# Designing a minibinder against a Streptomyces ANTAR domain protein

The target is an ANTAR domain-containing protein from Streptomyces longwoodensis, and the sequence here may be just one domain of it.

Target sequence: MCLDWHGPRDTSLAGSRPERTGEASGRAITSRTTVERAIGVLIAVHGVTPTAGLEVLRDAARHTGTTLHAVAEAVIGQASGRAVPEPVRRELDAAAQRHKPGNPPGRPA

Starting binder, 78 residues: PKRIELKNVMLIEGENEDGSYYVVVLLRAGGILMARLGRARSESEAKAKKIELLREMIEENPEYKKELEEMIKKVEAQ

Backbone model:
């Protein structure tokens, strides 16, 4: 029996290019913690390893033209039921599938 | 990876490529998913890390203390 921890699916599109901000040391500290928490979510939802989870975030940031922190926030937000731009959601899902060590779904306990 | 699941709490332990361990603790708190990630060099350190992260979650989410303590008891029984 698997816990269904899939985040909500969101079809909203932002439409605007994300802007990287050089905000303060407070953001840098928050970015590291946020990235670690997002990796934890990716491990739980997609069955990736921590290294693969970091690569998922990096791939998504690159493909969507946004920062690692912004993608990490999107992962956490999606898992918490918040709206996530559709291109970001789609790229996160695609990247996670590429980095999976195995296929976790299909095992109801 | 090993998983322990309760109603609102999930605990995961797995092994990194270098042989170290990773631990994930998740809490579903009122529709918000919270997660903590930890690393450990051994099984005994991983066990301690699980308990550490669970206790931090109790401090931040006291309304889930009972379920988080239930998870701690399961970890201690391993």
């Amino acid at each position: 029996m698997c816990l269904d921890w899939h985040g909500p699916r969101d079809t909203s599109l932002a439409g605007s290019r994300p802007e990287r901000t050089g905000e303060a040391s407070g953001r840098a500290i928050t970015s590291r913690t946020t990235v670690e928490r997002a990796i934890g979510v990716l491990i739980a939802v997609h069955g990736v390893t921590p290294t693969a989870g970091l690569e998922v975030l990096r791939d998504a940031a690159r493909h969507t033209g946004t920062t690692l922190h912004a993608v990490a926030e999107a992962v956490i937000g999606q898992a918490s039921g918040r709206a996530v731009p559709e291109p970001v959601r789609r790229e996160l899902d695609a990247a996670a599938q590429r980095h999976k060590p195995g296929n976790p779904p299909g095992r109801p306990a | 990876p090993k998983r322990i699941e309760l109603k609102n709490v999930m605990l995961i332990e797995g092994e990194n490529e270098d042989g170290s361990y990773y631990v994930v603790v998740l809490l579903r708190a009122g529709g918000i998913l919270m997660a903590r990630l930890g690393r450990a060099r051994s099984e005994s350190e991983a066990k301690a890390k699980k308990i550490e992260l669970l206790r931090e979650m109790i401090e931040e989410n006291p309304e889930y203390k009972k379920e988080l303590e239930e998870m701690i008891k399961k970890v201690e029984a391993q």

The site centres on the target's helix around Gly40, Val41, Ile43 and Ala44, flanked by Arg37, Pro50 and Ala79. The binder covers it with a sheet of four strands.

Every structure and outcome here comes from computer prediction, with nothing measured in the laboratory. Each variant is made from, and compared with, the baseline, meaning the best design so far. Mutations always refer to the binder.

## 1. M10W + Y22M + L26M

Does M10W + Y22M + L26M make the binder less sticky?

Result: Yes, far less sticky, by prediction.

In the baseline, the binder's Tyr22 rests on the target's Ile43 and Pro50, while its Leu26 and, faintly, Met10 meet the target's Ala44. The variant has no reliable docked position. Losing a flat ring and adding a bulky tryptophan could both spoil the fit.

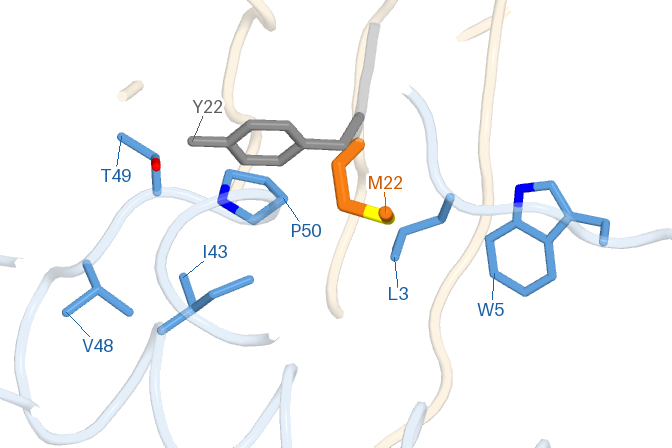
Y22M near the target's Ile43 and Pro50, with the old side chain gray, the new one orange and target residues blue. Here and below, any dashes link polar atoms that lie close in one sampled model; the discussion ignores those that don't recur across predictions.

## 2. E5Y + A35P + L37G

Can we order E5Y + A35P + L37G without worrying about losing binding?

Result: No, predicted binding drops sharply.

The binder's Leu37 originally covers the target's Glu36 and Ile39, Ala35 grazes the target helix, and Glu5 has no lasting contact. No dependable complex emerges. Glycine removes a hydrophobic side chain and proline removes a backbone hydrogen-bond donor, so the fourth strand may suffer twice.

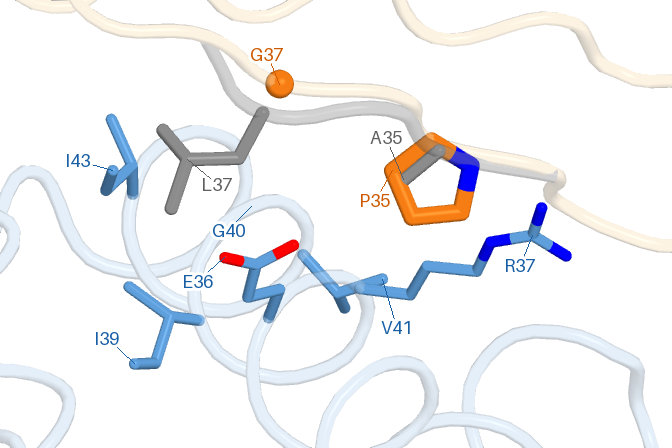
L37G and A35P, laid onto the baseline pose, beside the target's Glu36, Ile39 and Gly40.

## 3. Y22I + A35Y + R39W

Does Y22I + A35Y + R39W leave the target more firmly bound?

Result: No, much less firmly in the model.

The docking becomes uncertain. The binder's Ala35 sits close to the target's Gly40 and Val41, where tyrosine may not fit. Its Tyr22 ring is also gone, while the replaced Arg39 had no regular partner on the target.

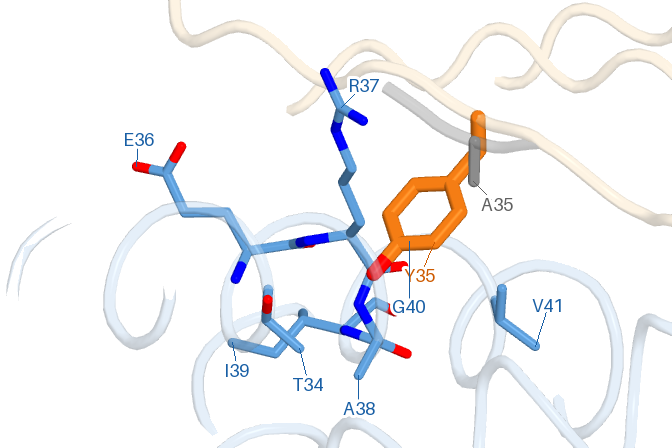
A35Y, laid onto the baseline pose, near the target's Arg37, Gly40 and Val41.

## 4. E5D + Y22W + L37V

Would the binder bind better or worse after E5D + Y22W + L37V?

Result: Far worse, according to the prediction.

These mutations look conservative, yet the binder finds no convincing placement. Tryptophan enlarges the ring facing the target's Ile43 and Pro50, and valine shortens the reach toward its Ile39. Size may therefore matter as much as chemical class.

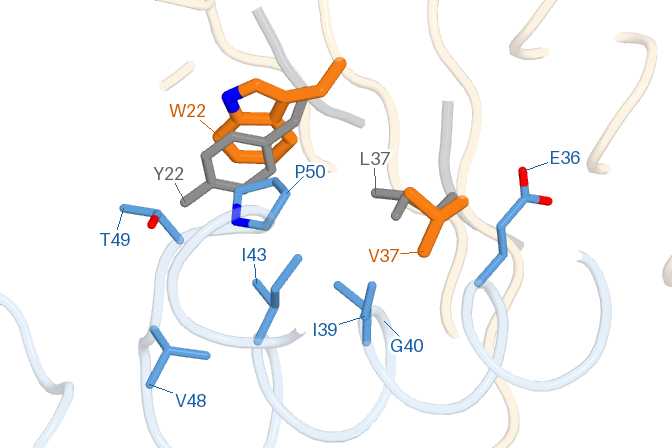
L37V and Y22W with the target's Glu36, Ile39, Ile43 and Pro50.

## 5. R3L + Y22F + I32Y

With R3L + Y22F + I32Y, does the binder lose stickiness?

Result: Yes, a great deal of it, the model predicts.

The binder's Arg3 donates a hydrogen bond to the backbone of the target's Ala44, which leucine's side chain cannot do. Position 22 loses its hydroxyl, and Ile32, which only brushes the target's Ser80, grows. With no trustworthy pose, the blame cannot be divided.

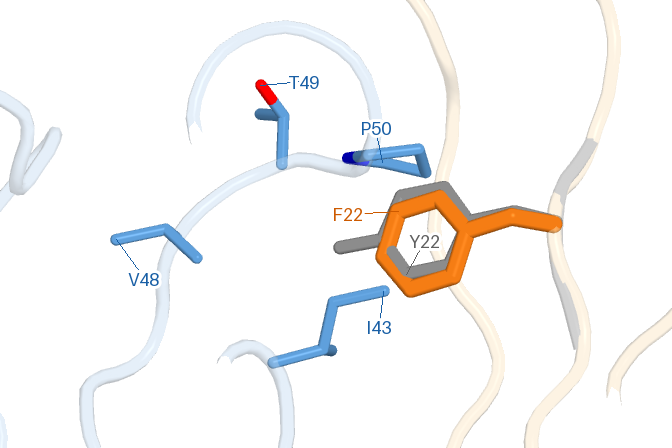
Y22F, laid onto the baseline pose, beside the target's Ile43 and Pro50.

## 6. I12Y + L27M + L33F

Is I12Y + L27M + L33F safe to order?

Result: No, binding is expected to fall steeply.

The binder's Ile12 lies against the target's Ile43 and Ala44, and its Leu33 against Val41 and Ala79. Leu27 makes no consistent contact. The variant does not dock convincingly, perhaps because two aromatic rings crowd surfaces suited to aliphatic side chains.

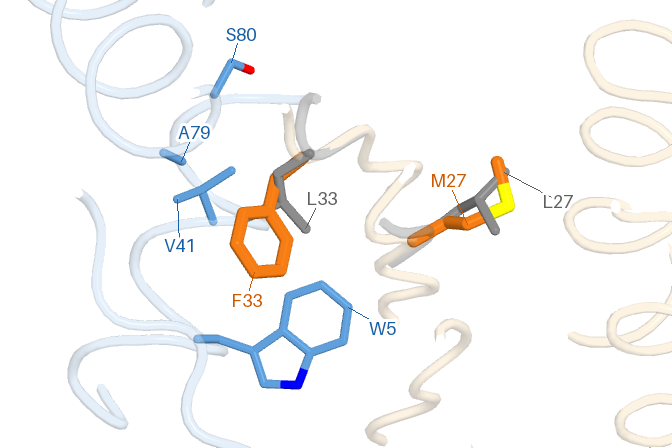
L33F and L27M, laid onto the baseline pose, with the target's Val41, Ala79 and Ser80.

## 7. I12F + L33I + R36I

Is the target held more firmly after I12F + L33I + R36I?

Result: No, the modelled hold is weaker.

The binder shifts. Its Ile36 escapes the like-charge pairing with the target's Arg37 and touches Ile29 and Arg32, while its Ile33 gains backbone hydrogen bonds to the target's Arg37 and Ser80. However, position 33 loses the target's Val41, and Phe12 keeps the target's Ala44 but loses Ile43. Those hydrophobic losses may outweigh the gains.

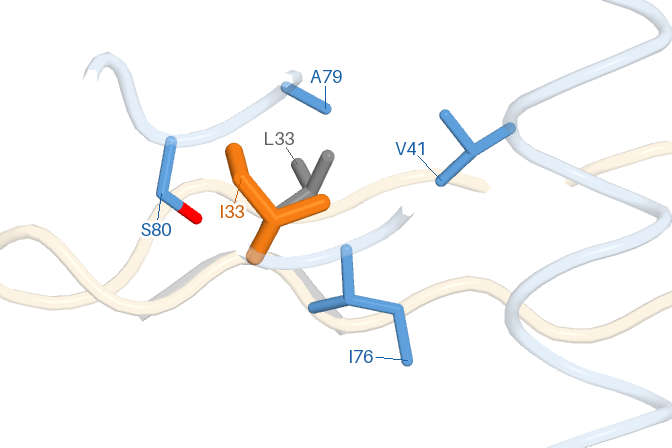
L33I near the target's Val41, Ala79 and Ser80, with the old binder laid onto the new pose.

## 8. R3A + I32F

Is binding better or worse with R3A + I32F?

Result: Much worse, as computed.

The binder's position 3 loses its hydrogen bond to the target's Ala44. In a shifted pose, the new Phe32 reaches the target's Ser16 and Arg17, where isoleucine only skimmed Ser80. Reaching that polar stretch apparently does not make up for what is disturbed.

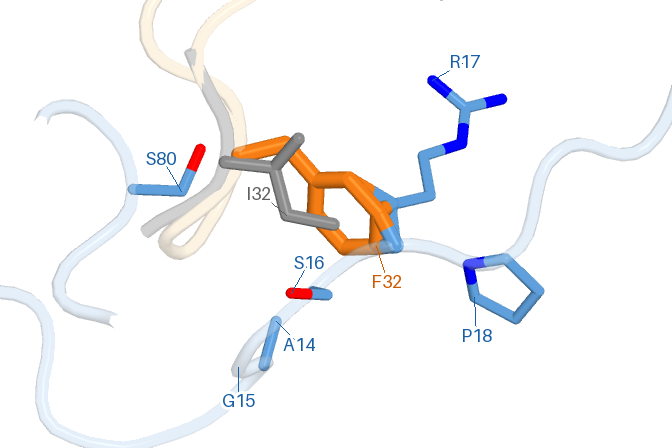
I32F near the target's Ser16, Arg17 and Ser80, with the old binder laid onto the new pose.

## 9. R28K + R36I

Does R28K + R36I make the binder less sticky?

Result: No, it is predicted to be stickier, and both mutations enter the baseline.

The binder's Arg36 sat near the target's Arg37, positive against positive. Isoleucine removes that charge and lies against the target's Arg32. The binder's Ala35 settles onto the target's Gly40, though its Leu37 leaves Glu36.

Position 28 has no stable contact before or after, so relief of repulsion is the likelier explanation. R36I is never tested alone, however, and it did not rescue variant 7.

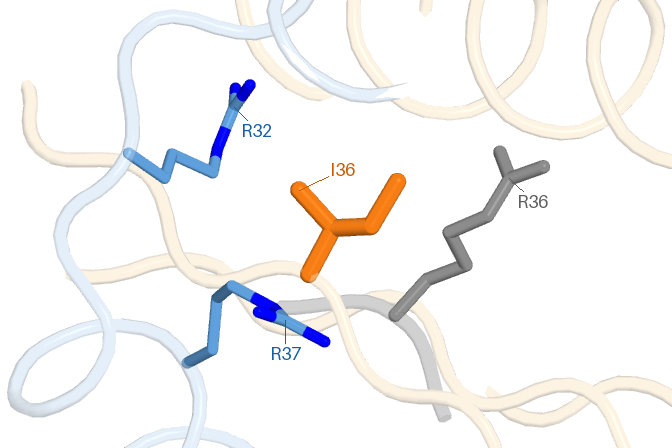
R36I beside the target's Arg32 and Arg37.

## 10. Y22K + V24M + I36Q

Can we order Y22K + V24M + I36Q and expect binding to hold?

Result: No, the model points to a large loss.

The binder's Tyr22 and Val24 both meet the target's Ile43, and its Ile36 meets the target's Arg32. The variant has no credible pose. Putting charged lysine and a longer methionine over a hydrophobic patch may disrupt it, and polar glutamine may pack less well than isoleucine.

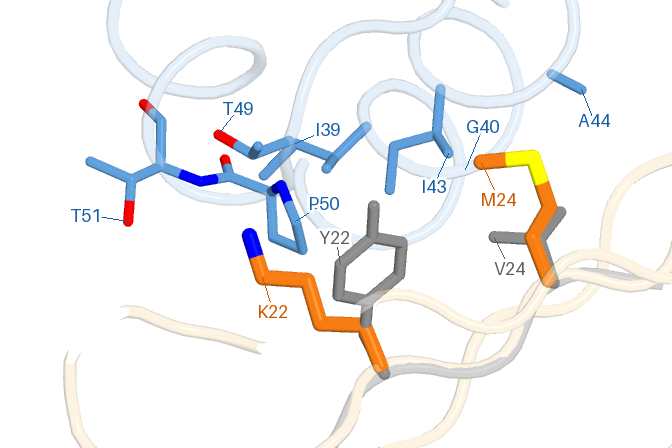
Y22K and V24M, laid onto the baseline pose, near the target's Gly40, Ile43 and Pro50.

## 11. L37F + E60R

Does L37F + E60R tighten the grip on the target?

Result: No, the predicted grip is far looser.

The binder moves, and its position 37 trades the target's Ile39 for Glu36 and Pro50. Position 60, on the binder's helix, stays out of regular contact. A ring that fits poorly is the more direct explanation, although the charge reversal could also contribute.

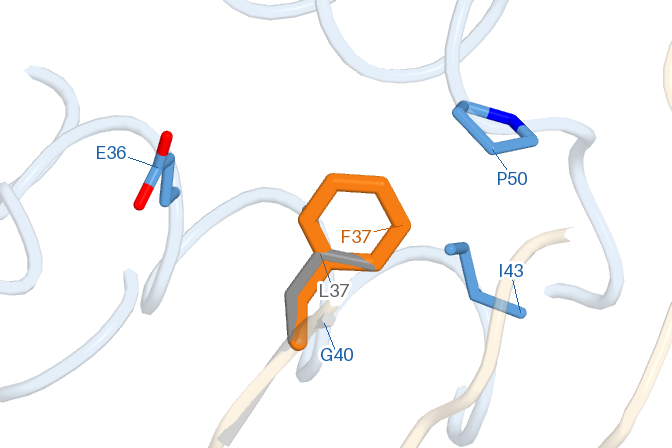
L37F near the target's Glu36, Ile43 and Pro50, with the old binder laid onto the new pose.

## 12. N16D + A46L + R55K

Would N16D + A46L + R55K help or hurt binding?

Result: It helps in the prediction, and all three mutations are carried forward.

The binder's Asn16 only grazed the target's Pro50. After a shift in pose, Asp16 nestles against the target's Pro50 and Thr51 and hydrogen-bonds to Thr49 and Thr51, including the latter's backbone. The binder's Glu17 joins in with a hydrogen bond to Thr49.

Carboxylates are good acceptors for threonine hydroxyls and backbone amides, so this network plausibly explains the gain. The two helix mutations make no sustained contact, but could act indirectly.

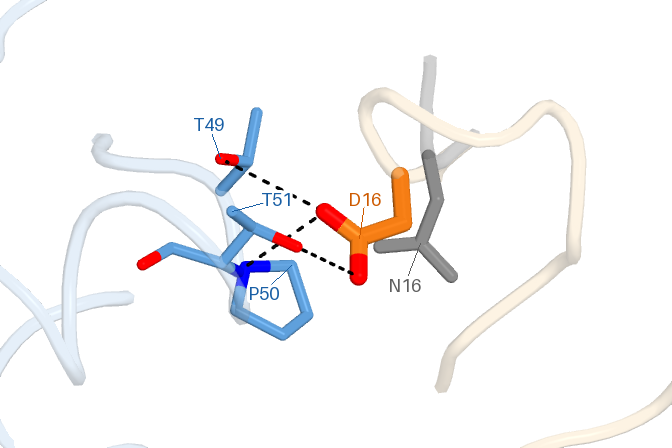
N16D with the target's Thr49, Pro50 and Thr51, the old binder laid onto the new pose.

## 13. K28L + G30F + A35E

Is the binder less sticky with K28L + G30F + A35E?

Result: Yes, predicted stickiness falls a long way.

In this baseline, the binder's Lys28 touches the target's Trp5, its Gly30 just reaches Pro18, and its Ala35 fits against Gly40 and Val41. The variant cannot be placed reliably. Glutamate may be too large and charged for that close fit, and replacing glycine may strain the binder's loop.

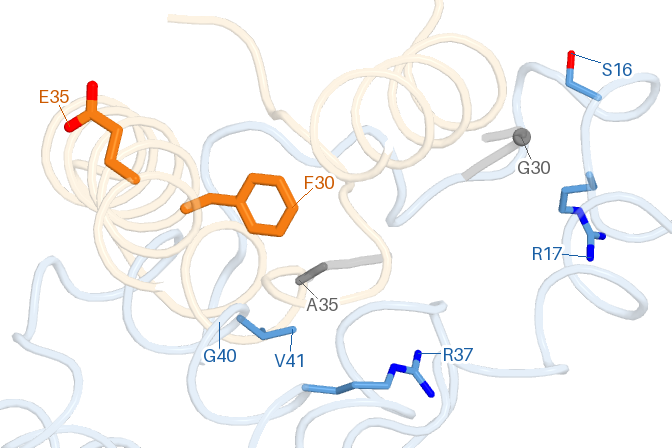
A35E and G30F, laid onto the baseline pose, with the target's Arg17, Gly40 and Val41.

## 14. Y22H + L37I

Can Y22H + L37I be ordered without risk to binding?

Result: No, computed binding declines.

The binder's His22 still meets the target's Ile43 and Pro50. Its Ile37 keeps the target's Ile39, adds Glu36, Gly40 and Pro50, and forms a backbone hydrogen bond to Arg32. The binder's Arg3 also bonds to the target's Ala44 again.

But the pose moves, and the binder's Asp16 loses its hold on the target's Pro50 and Thr51. That loss may cost more than the new contacts provide.

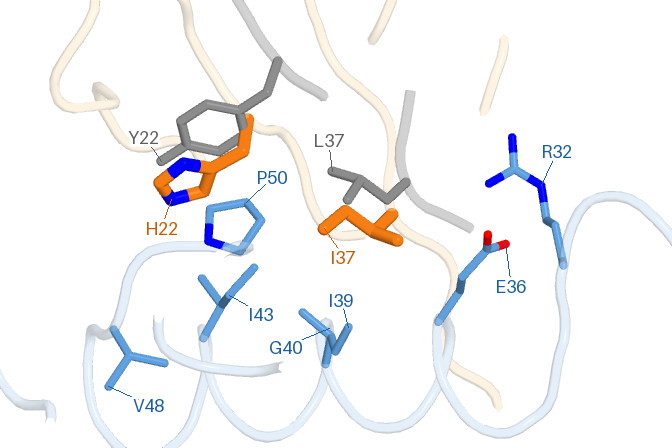
L37I and Y22H with the target's Arg32, Ile39, Ile43 and Pro50.

## 15. E5I + L26R + E63Q

Does E5I + L26R + E63Q leave the target more firmly bound?

Result: Yes, more firmly in the model, so this variant becomes the baseline.

The binder's Arg26 lies on the target's Ala44 as leucine did, presumably through its hydrocarbon stem. Position 5 loses a faint touch on the target's Trp5, and position 63 has no steady contact either way. As the pose adjusts, the binder's Leu33 gains the target's Val41, and its Leu37 gains Ile43. Better seating may explain the improvement, but the contacts do not show which mutation causes it.

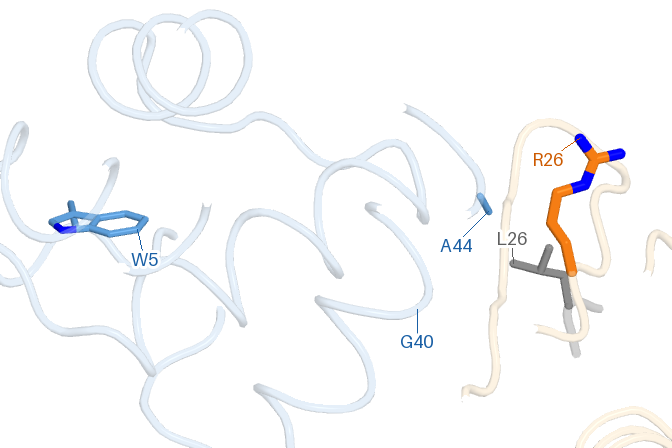
L26R near the target's Trp5, Gly40 and Ala44.

## 16. R3L + V24W + G31L

Does the binder fare better or worse after R3L + V24W + G31L?

Result: Far worse, by prediction.

The binder's position 24 leaves the target's Ile43 for Gly40 and Ala44. Leu3 loses arginine's light touch on the target's Gly47, and Leu31 merely brushes the target's Ser80. The binder shifts, and its Arg26, Ile32 and Leu33 come away from the target's Ala44, Ser80 and Val41, respectively. Tryptophan may be wedging the sheet off the helix.

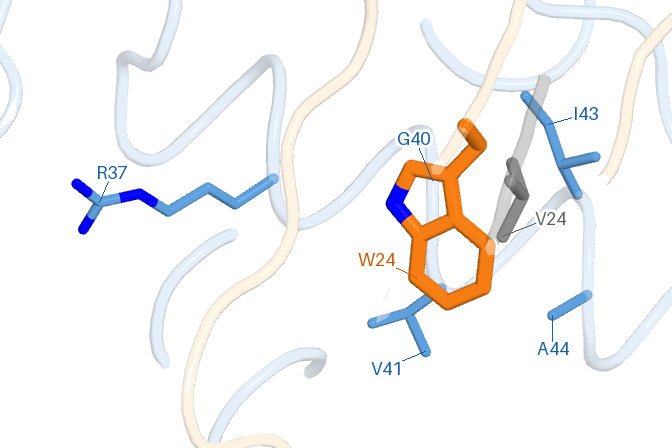
V24W against the target's Gly40, Ile43 and Ala44.

## The resulting design

The best design is variant 15, carrying E5I + N16D + L26R + R28K + R36I + A46L + R55K + E63Q. It is predicted to bind far better than the start, with a confidently modelled interface.

Final binder: PKRIILKNVMLIEGEDEDGSYYVVVRLKAGGILMAILGRARSESELKAKKIELLKEMIEENPQYKKELEEMIKKVEAQ

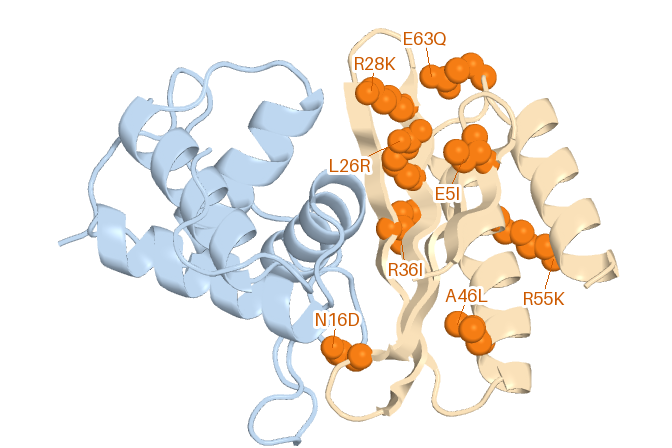
The whole final complex, with the target pale blue, the binder pale orange and the side chains that differ from the start as orange spheres.

## What this target wants

The predictions favor a closely fitting, mostly hydrophobic sheet over the target's Ile39 to Ala44. On the binder, that means aliphatic Ile12, Val24, Leu33 and Leu37, a small Ala35, and the Tyr22 ring against the target's Ile43 and Pro50. Position 26 accepts arginine over the target's Ala44, and the binder's Ile32 rests on the target's Ser80.

At the edges, they favor the binder's acidic Asp16 and Glu17 facing the target's Thr49 and Thr51. They also favor uncharged Ile36 beside the target's Arg32, which forms a salt bridge with the binder's Glu56 in the final model.

They disfavor positive charge at binder position 36, bulkier residues at 12, 24, 32, 33, 35 and 37, and shifts that pull Asp16 from its partners. Every variant replacing Tyr22 or Leu37 also scores as a weaker predicted binder. Because mutations always come in groups, these preferences are inferred from patterns across variants.